Q: The target is selenophosphate synthetase from Flavobacteriia, possibly just one domain of it: MKMMKKTIAFILLTIAIYSCKNAEKKEEKKALSNTEQVAQAAGFDNWDAIKEVKFTFSVGKMGRNLYDRNWTWNRHTGDVTLIAAPDTVYYNRRQPMDSIQTSADRAFVNDIYWLLPEFKFITDSGTKIIEKSNAVAPISKDTLDMFTIVYSNDGGYTPGDAYDVYYDKKHNLREWVYRQQNDTTIGMMTTFEKFDIINGIKVATDHRTPDRMTRIHLTNIEFNK

The starting design is this 88-residue minibinder: MSKRKKKFLKQLKVAQKDLKMVKKRYPKNAKKPYKKIKKVEKLIDEVEDILESVGDGDDDEDAEELDIADENLTEIFTLLPFLLFERP

Predicted structure:
Amino acid sequence: MKMMKKTIAFILLTIAIYSCKNAEKKEEKKALSNTEQVAQAAGFDNWDAIKEVKFTFSVGKMGRNLYDRNWTWNRHTGDVTLIAAPDTVYYNRRQPMDSIQTSADRAFVNDIYWLLPEFKFITDSGTKIIEKSNAVAPISKDTLDMFTIVYSNDGGYTPGDAYDVYYDKKHNLREWVYRQQNDTTIGMMTTFEKFDIINGIKVATDHRTPDRMTRIHLTNIEFNK
Amino acid sequence: MSKRKKKFLKQLKVAQKDLKMVKKRYPKNAKKPYKKIKKVEKLIDEVEDILESVGDGDDDEDAEELDIADENLTEIFTLLPFLLFERP
């Protein structure tokens, strides 16, 4: 009789502890911020499985194709290849780089920001987030939610710069404004258009300035496990 | 005025507007973009001279001059995005 009571009490206590831990884990897994929801909508849960990224970054103006940069990036080794004919640059992001490789890596960071900004917003350090709901988007004039990301003066390739990022109710990006040195008077802005899904990662493949004369285009996109 | 000349005049206006925006982004004595800005200025001046000198753009001499302007406009638009879109 005493042994049966102790066994039942132990089982009930174990169940209560397990239930309490599960409840806490469920609460901890709730989406907490708009930047995290934007990343989630772009498929951030699938990102850790990706070992290799390939893509072409292209710029066009008024019907002229200006240049292409072709990237291969191994996320596990840090190896990067740039092919921008006639040049080819090999480097590793975790190793010291010469001046040619450093210039390539500045272009790489720029081009990744066009491909995967949703992931960069939550993985970059030294940022401050300022949010606004029901803002008027600068290109479409739609009412959208937005956040501003301000980069600190400490580190990275964009010290002091800011991005106004506009997104819809499904947390898909619509438009952004780049502001040099957080200056509200000068900003380059583009749309986010023609989304594609590759291995569970959602990418805007077409970006246009307001007059639509400048195009940023992402093609040949591979996310390899 | 020929279709090519009209097209290039419109593109030249856009290039001049883009250069103005680039110059506002960088201080006058900024060393990093100086060479590229000066090259763009020279290319724009050459396009201006060509477009002022060609007639309707129909004869062989005008077509050859317009081919040079076309090449210059491509180079101008190739250089300007590095100064506008590239992050540091």

How does it sit on the target?

A: Every structure and binding outcome here is computed, and none is measured. The binder's first helix rests K10, Q11 and V14 against target M62, while its D18 forms a salt bridge with target K61. From the third helix, D70 and T74 bond to target R64, and F77 lies against target K61, R64 and L66. Farther along, binder F85 meets target M188 and T214, and the binder's tail reaches target R69 and Y163.

Q: What does F8->Y + R87->P do for the binder?

A: Predicted binding is essentially unchanged, so the starting design stays. Position 8 only grazes target R64 either way. Proline trades the arginine's contacts with target Y113, T158 and Y163 for contact with N110, the pose shifts, and binder F85 leaves target T214. The arginine appears replaceable in this setting.

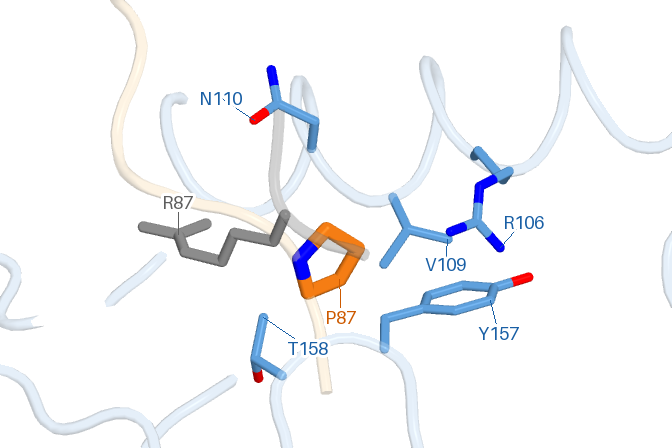
R87->P near target N110 and T158, with the old binder laid onto the new pose, the old side chain gray, the new one orange and target residues blue. Each close-up shows one of several predicted models, with close polar atoms joined by dashes; some don't hold up in repeat predictions, and the text doesn't count them.

Q: And F77->T + R87->V?

A: That mutant ranks far lower, with no reliable pose. A small threonine plausibly cannot fill the phenylalanine's place against target K61, R64 and L66, though the valine may contribute.

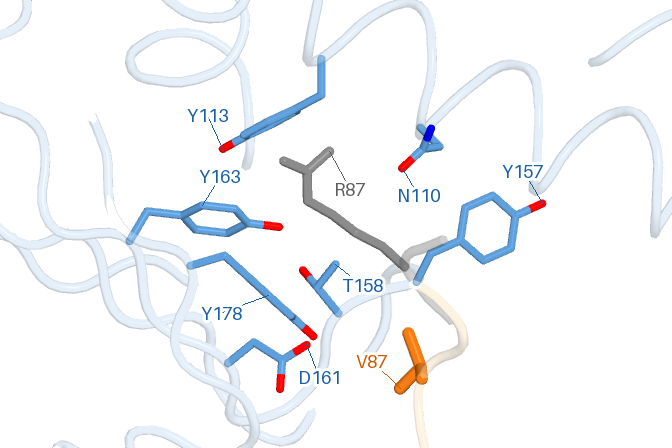
R87->V laid onto the earlier pose, near target Y113, T158 and Y163.

Q: What about F77->Y + F85->S?

A: Predicted binding is greatly reduced, and the binder cannot be placed with confidence. Serine removes the ring that meets target M188 and T214, while tyrosine adds a hydroxyl to the ring beside target L66. Either could be responsible.

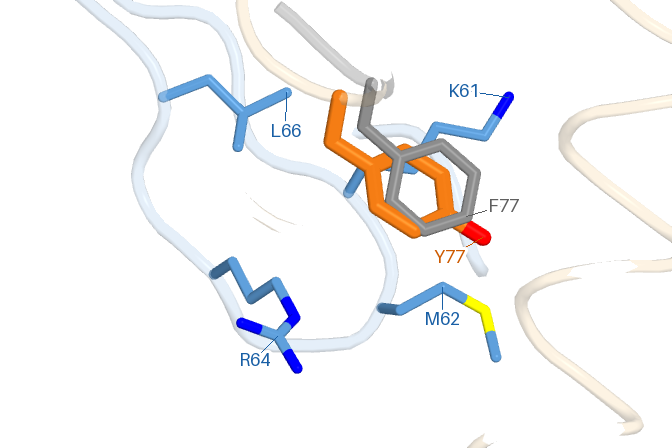
F77->Y beside target K61, M62, R64 and L66.

Q: How does L73->Y + T78->V fare?

A: It underperforms badly in silico. Originally, binder L73 only brushes target R64, and binder T78 skims target L66 and Y67. The mutant has no dependable pose, and those light contacts do not explain so large a drop.

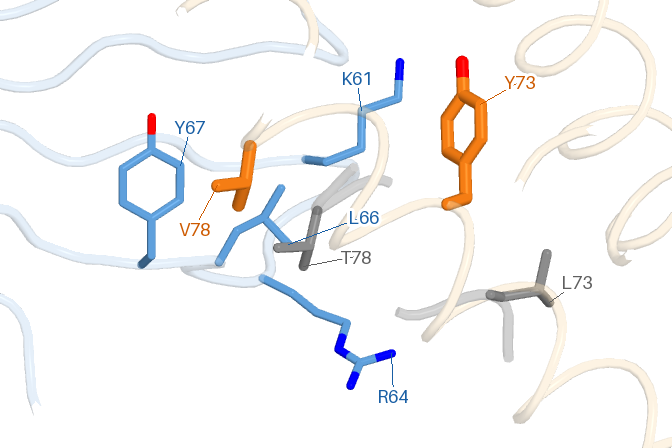
L73->Y + T78->V near target R64, L66 and Y67.

Q: What happens with F77->Y + P88->R?

A: It ranks far below the starting design, and its placement is uncertain. Binder P88 has only glancing contact with target Y157, D161 and Y178. Suspicion falls on the recurring tyrosine at 77, but its effect is not isolated.

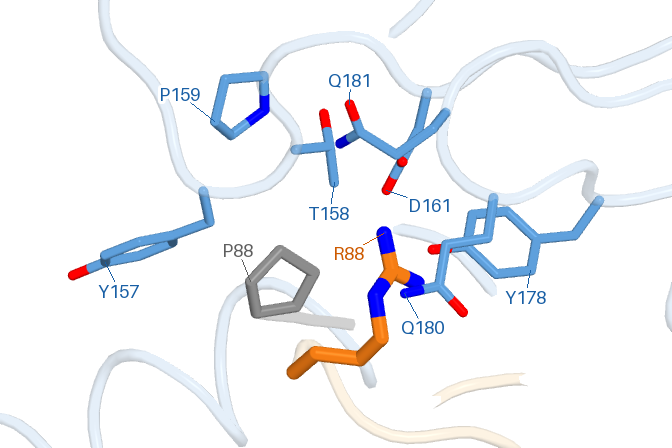
P88->R laid onto the earlier pose, near target Y157, D161 and Y178.

Q: And T78->V + R87->K?

A: This pair is expected to reduce affinity. Lysine keeps the charge but may miss the arginine's hydrogen bond to target Y163, and valine removes a hydroxyl near target Y67. Without a trustworthy pose, both explanations are tentative.

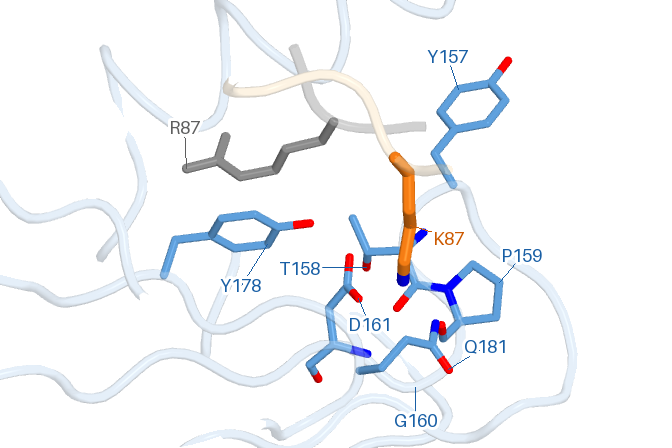
R87->K laid onto the earlier pose, near target Y157, T158 and D161.

Q: What comes of K24->R + D70->E?

A: Predicted binding falls sharply, and no clear pose emerges. Binder K24 hardly reaches target I186, whereas binder D70 forms a salt bridge with target R64. Both charges are preserved, so side-chain length or shape may matter, perhaps at 70.

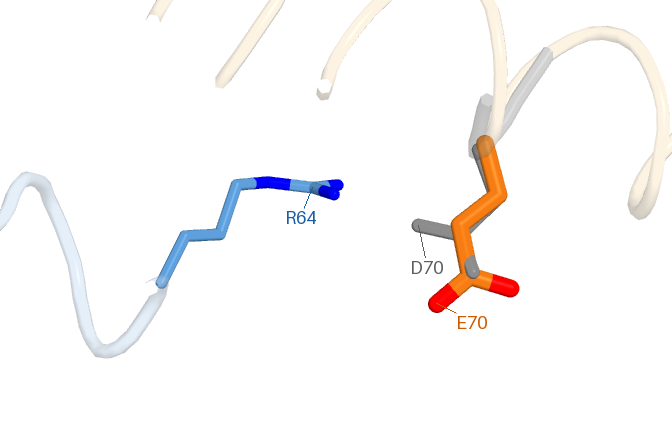
D70->E laid onto the earlier pose, beside target R64.

Q: What does Q11->E do?

A: Predicted binding is greatly improved, making this the best design so far. Glutamate still lies against target M62 and turns the glutamine's hydrogen bond with target R64 into a salt bridge. Adding a complementary charge with almost the same shape probably explains the gain, which comes even though binder K7 now sits near that positive arginine and binder R87 no longer rests on target Y163.

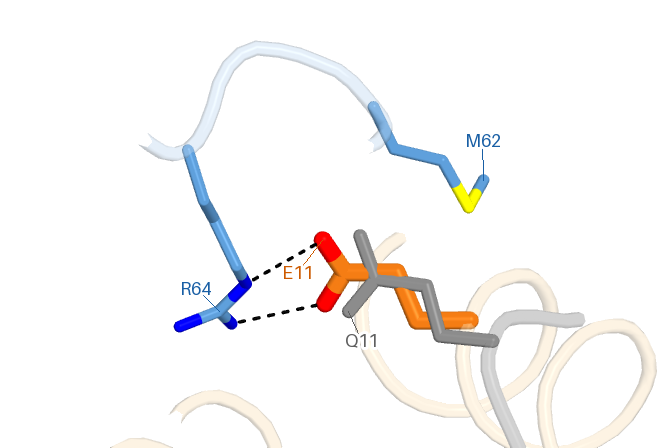
Q11->E beside target M62 and R64.

Q: With E11 carried forward, what about L73->N + L84->M?

A: The mutant ranks far lower and lacks a reliable pose. It changes a leucine resting on target M188, at 84, and another just grazing target R64, at 73. Position 73 again features in a steep loss and might support the binder's own fold, but that is conjecture.

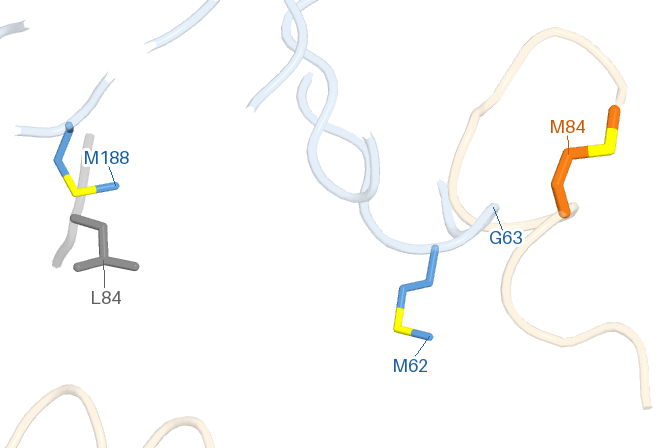
L84->M laid onto the earlier pose, near target M62, G63 and M188.

Q: And E11->P + E86->R?

A: A large loss of affinity is expected. Proline keeps contact with target M62 but loses the salt bridge to R64, and may distort the helix. Position 86 swaps light contact with target R69 and N110 for a backbone hydrogen bond to Y163. The pose shifts, separating binder F77 from target R64 and breaking the bond between binder R25 and target Q180.

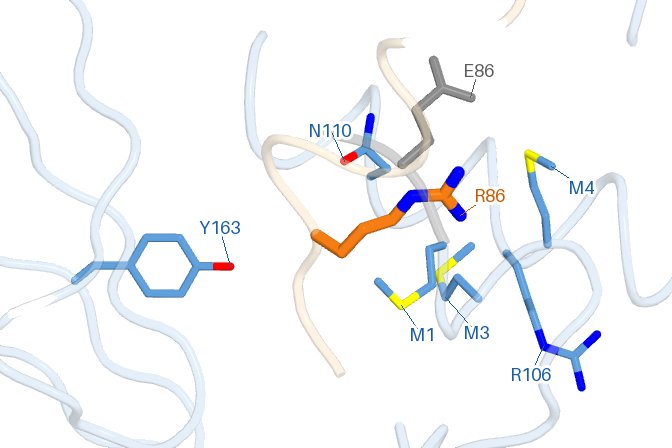
E86->R near target R106, N110 and Y163, with the old binder laid onto the new pose.

Q: How does Q16->R + R25->F compare?

A: It outperforms the best design so far in silico, and both substitutions are kept. Position 16 has no stable target contact before or after. At 25, a hydrogen bond to target Q180 gives way to a ring nestled among target Y178, Q180, I186, G187 and M188. Binder M21, Y26 and F85 also gain contacts. Covering this largely nonpolar patch is a plausible benefit, though the substitutions are not separated.

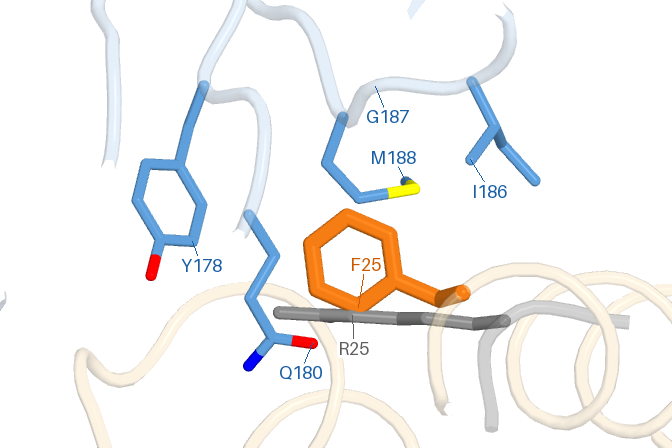
R25->F among target Y178, Q180, I186, G187 and M188.

Q: What about D70->W?

A: Predicted binding is reduced. Tryptophan keeps the backbone hydrogen bond to target R64 and leans against that residue, but the salt bridge is gone. Neither the ring nor new contacts between binder R87 and target Y178 seem to make up for the charge.

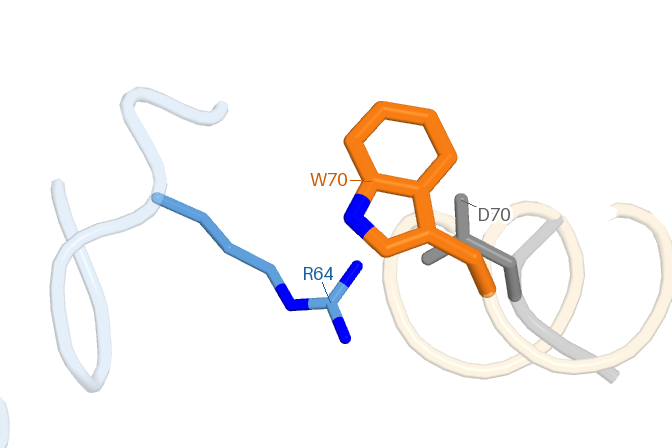
D70->W beside target R64.

Q: And E11->D + D70->Q?

A: This mutant ranks far lower. The aspartate only skims target M62 and R64, apparently too short to keep the salt bridge, and the glutamine makes no lasting contact. Binder F77 also slips off target R64, so the loss probably reflects a broad release of that arginine.

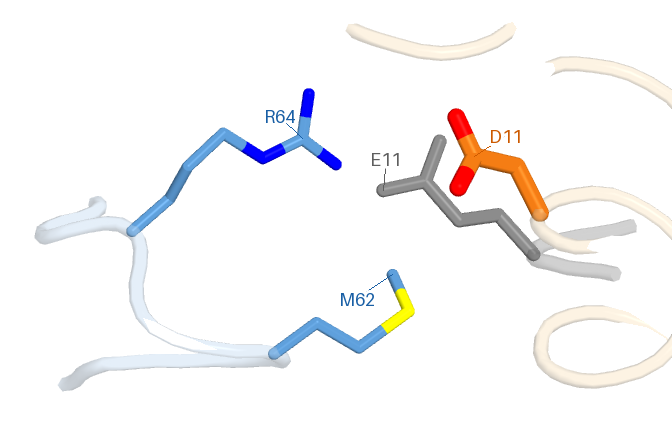
E11->D beside target M62 and R64.

Q: What does M21->L + F82->K give?

A: It is expected to enhance affinity and becomes the best design so far. Leucine retains the methionine's contact with target M188 and adds I186. Lysine lies along target Y67, which the phenylalanine scarcely reaches. Binder E86 also meets target Y67 and binder R87 meets target Y178, although binder D70 loses its backbone hydrogen bond. A closer fit at either site could account for the gain.

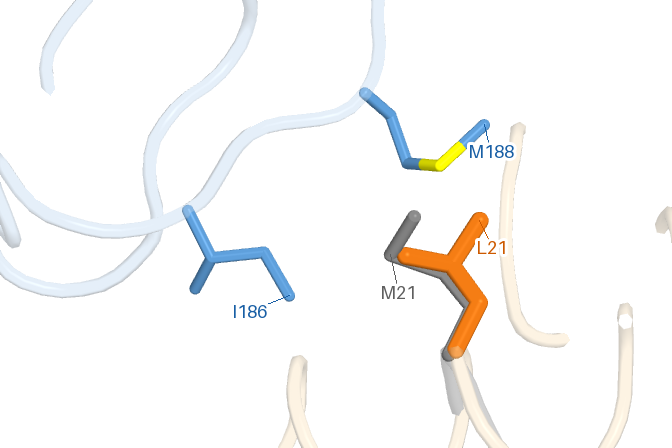
M21->L beside target I186 and M188.

Q: How about T74->Q + F77->Y?

A: It underperforms in silico. Glutamine preserves the hydrogen bond to target R64 and adds another to the backbone of target N65. Tyrosine touches target K61, M62, R64 and L66, just as phenylalanine does. The contacts do not explain the loss, though burying a hydroxyl could carry a cost.

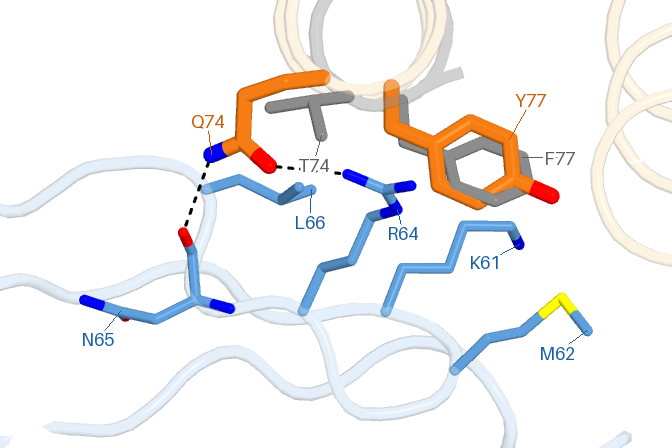
T74->Q + F77->Y near target K61, R64, N65 and L66.

Q: And F8->Y + P81->A?

A: Predicted binding is improved, and both substitutions are carried forward. Position 8 still only grazes target R64. Alanine sits more lightly on target V59 than proline does, and binder F77 leaves target M62. However, binder K10 and F25 settle against target M62 and I186 respectively, and binder D70 regains its backbone bond. Removing a proline may relax the third helix, though the tyrosine could contribute.

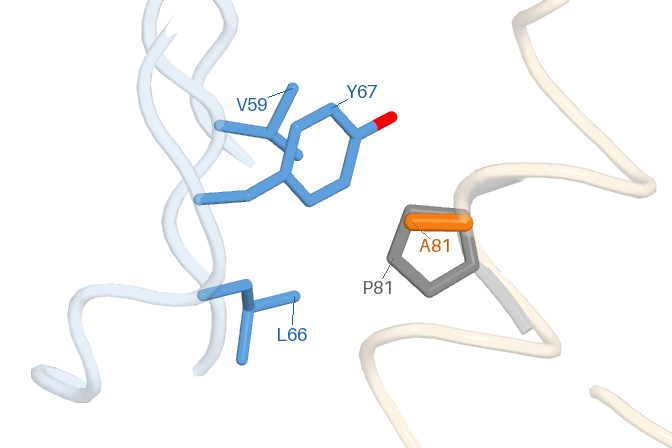
P81->A near target V59, L66 and Y67.

Q: What happens with F25->R + P88->Q?

A: It ranks about level, so the best design so far stands. Arginine touches target Q180 in place of the ring's contacts with Y178, I186, G187 and M188, while position 88 loses its faint contact with target R106. Binder R87 leaves target T158 and Y178 for a salt bridge with D161. That may compensate, but the result cautions against treating F25 as essential.

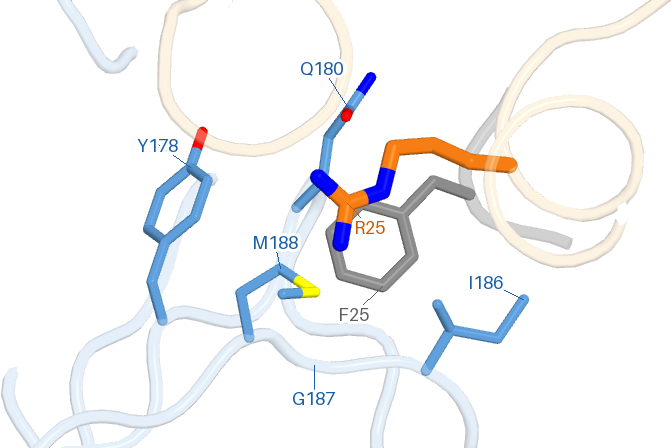
F25->R among target Y178, Q180, I186, G187 and M188.

Q: Which design comes out best overall?

A: The one carrying F8->Y + Q11->E + Q16->R + M21->L + R25->F + P81->A + F82->K. It ranks far above the start, and its interface is predicted with confidence.

Its sequence is: MSKRKKKYLKELKVARKDLKLVKKFYPKNAKKPYKKIKKVEKLIDEVEDILESVGDGDDDEDAEELDIADENLTEIFTLLAKLLFERP

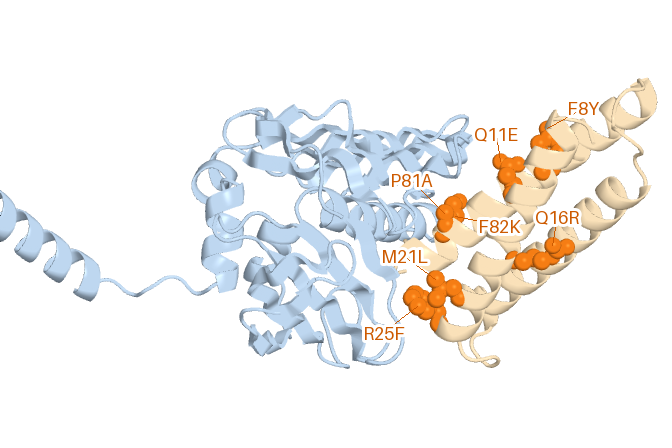
The whole final complex, with the target pale blue, the binder pale orange and side chains that differ from the start as orange spheres.

Q: What does this target want from a binder?

A: Most clearly, the predictions favor acidic side chains of suitable reach around target R64: glutamate at binder position 11 and aspartate at 70, each supported by a single substitution. Binder T74 adds a hydrogen bond there, and binder D18 pairs with target K61.

The favored design also covers nonpolar surface, with binder V14 on target M62, binder F77 beside target L66, and binder L84 and F85 on target M188. Leucine at 21 and phenylalanine at 25 near target I186, alanine at 81, and lysine at 82 along target Y67 all accompany predicted gains, though only in paired substitutions.

The predictions argue against shortening E11, putting proline there, or replacing D70. Less certainly, they disfavor changing L73 or T78, shrinking F85, or exchanging F77 even for tyrosine, since every mutant that does so ranks lower.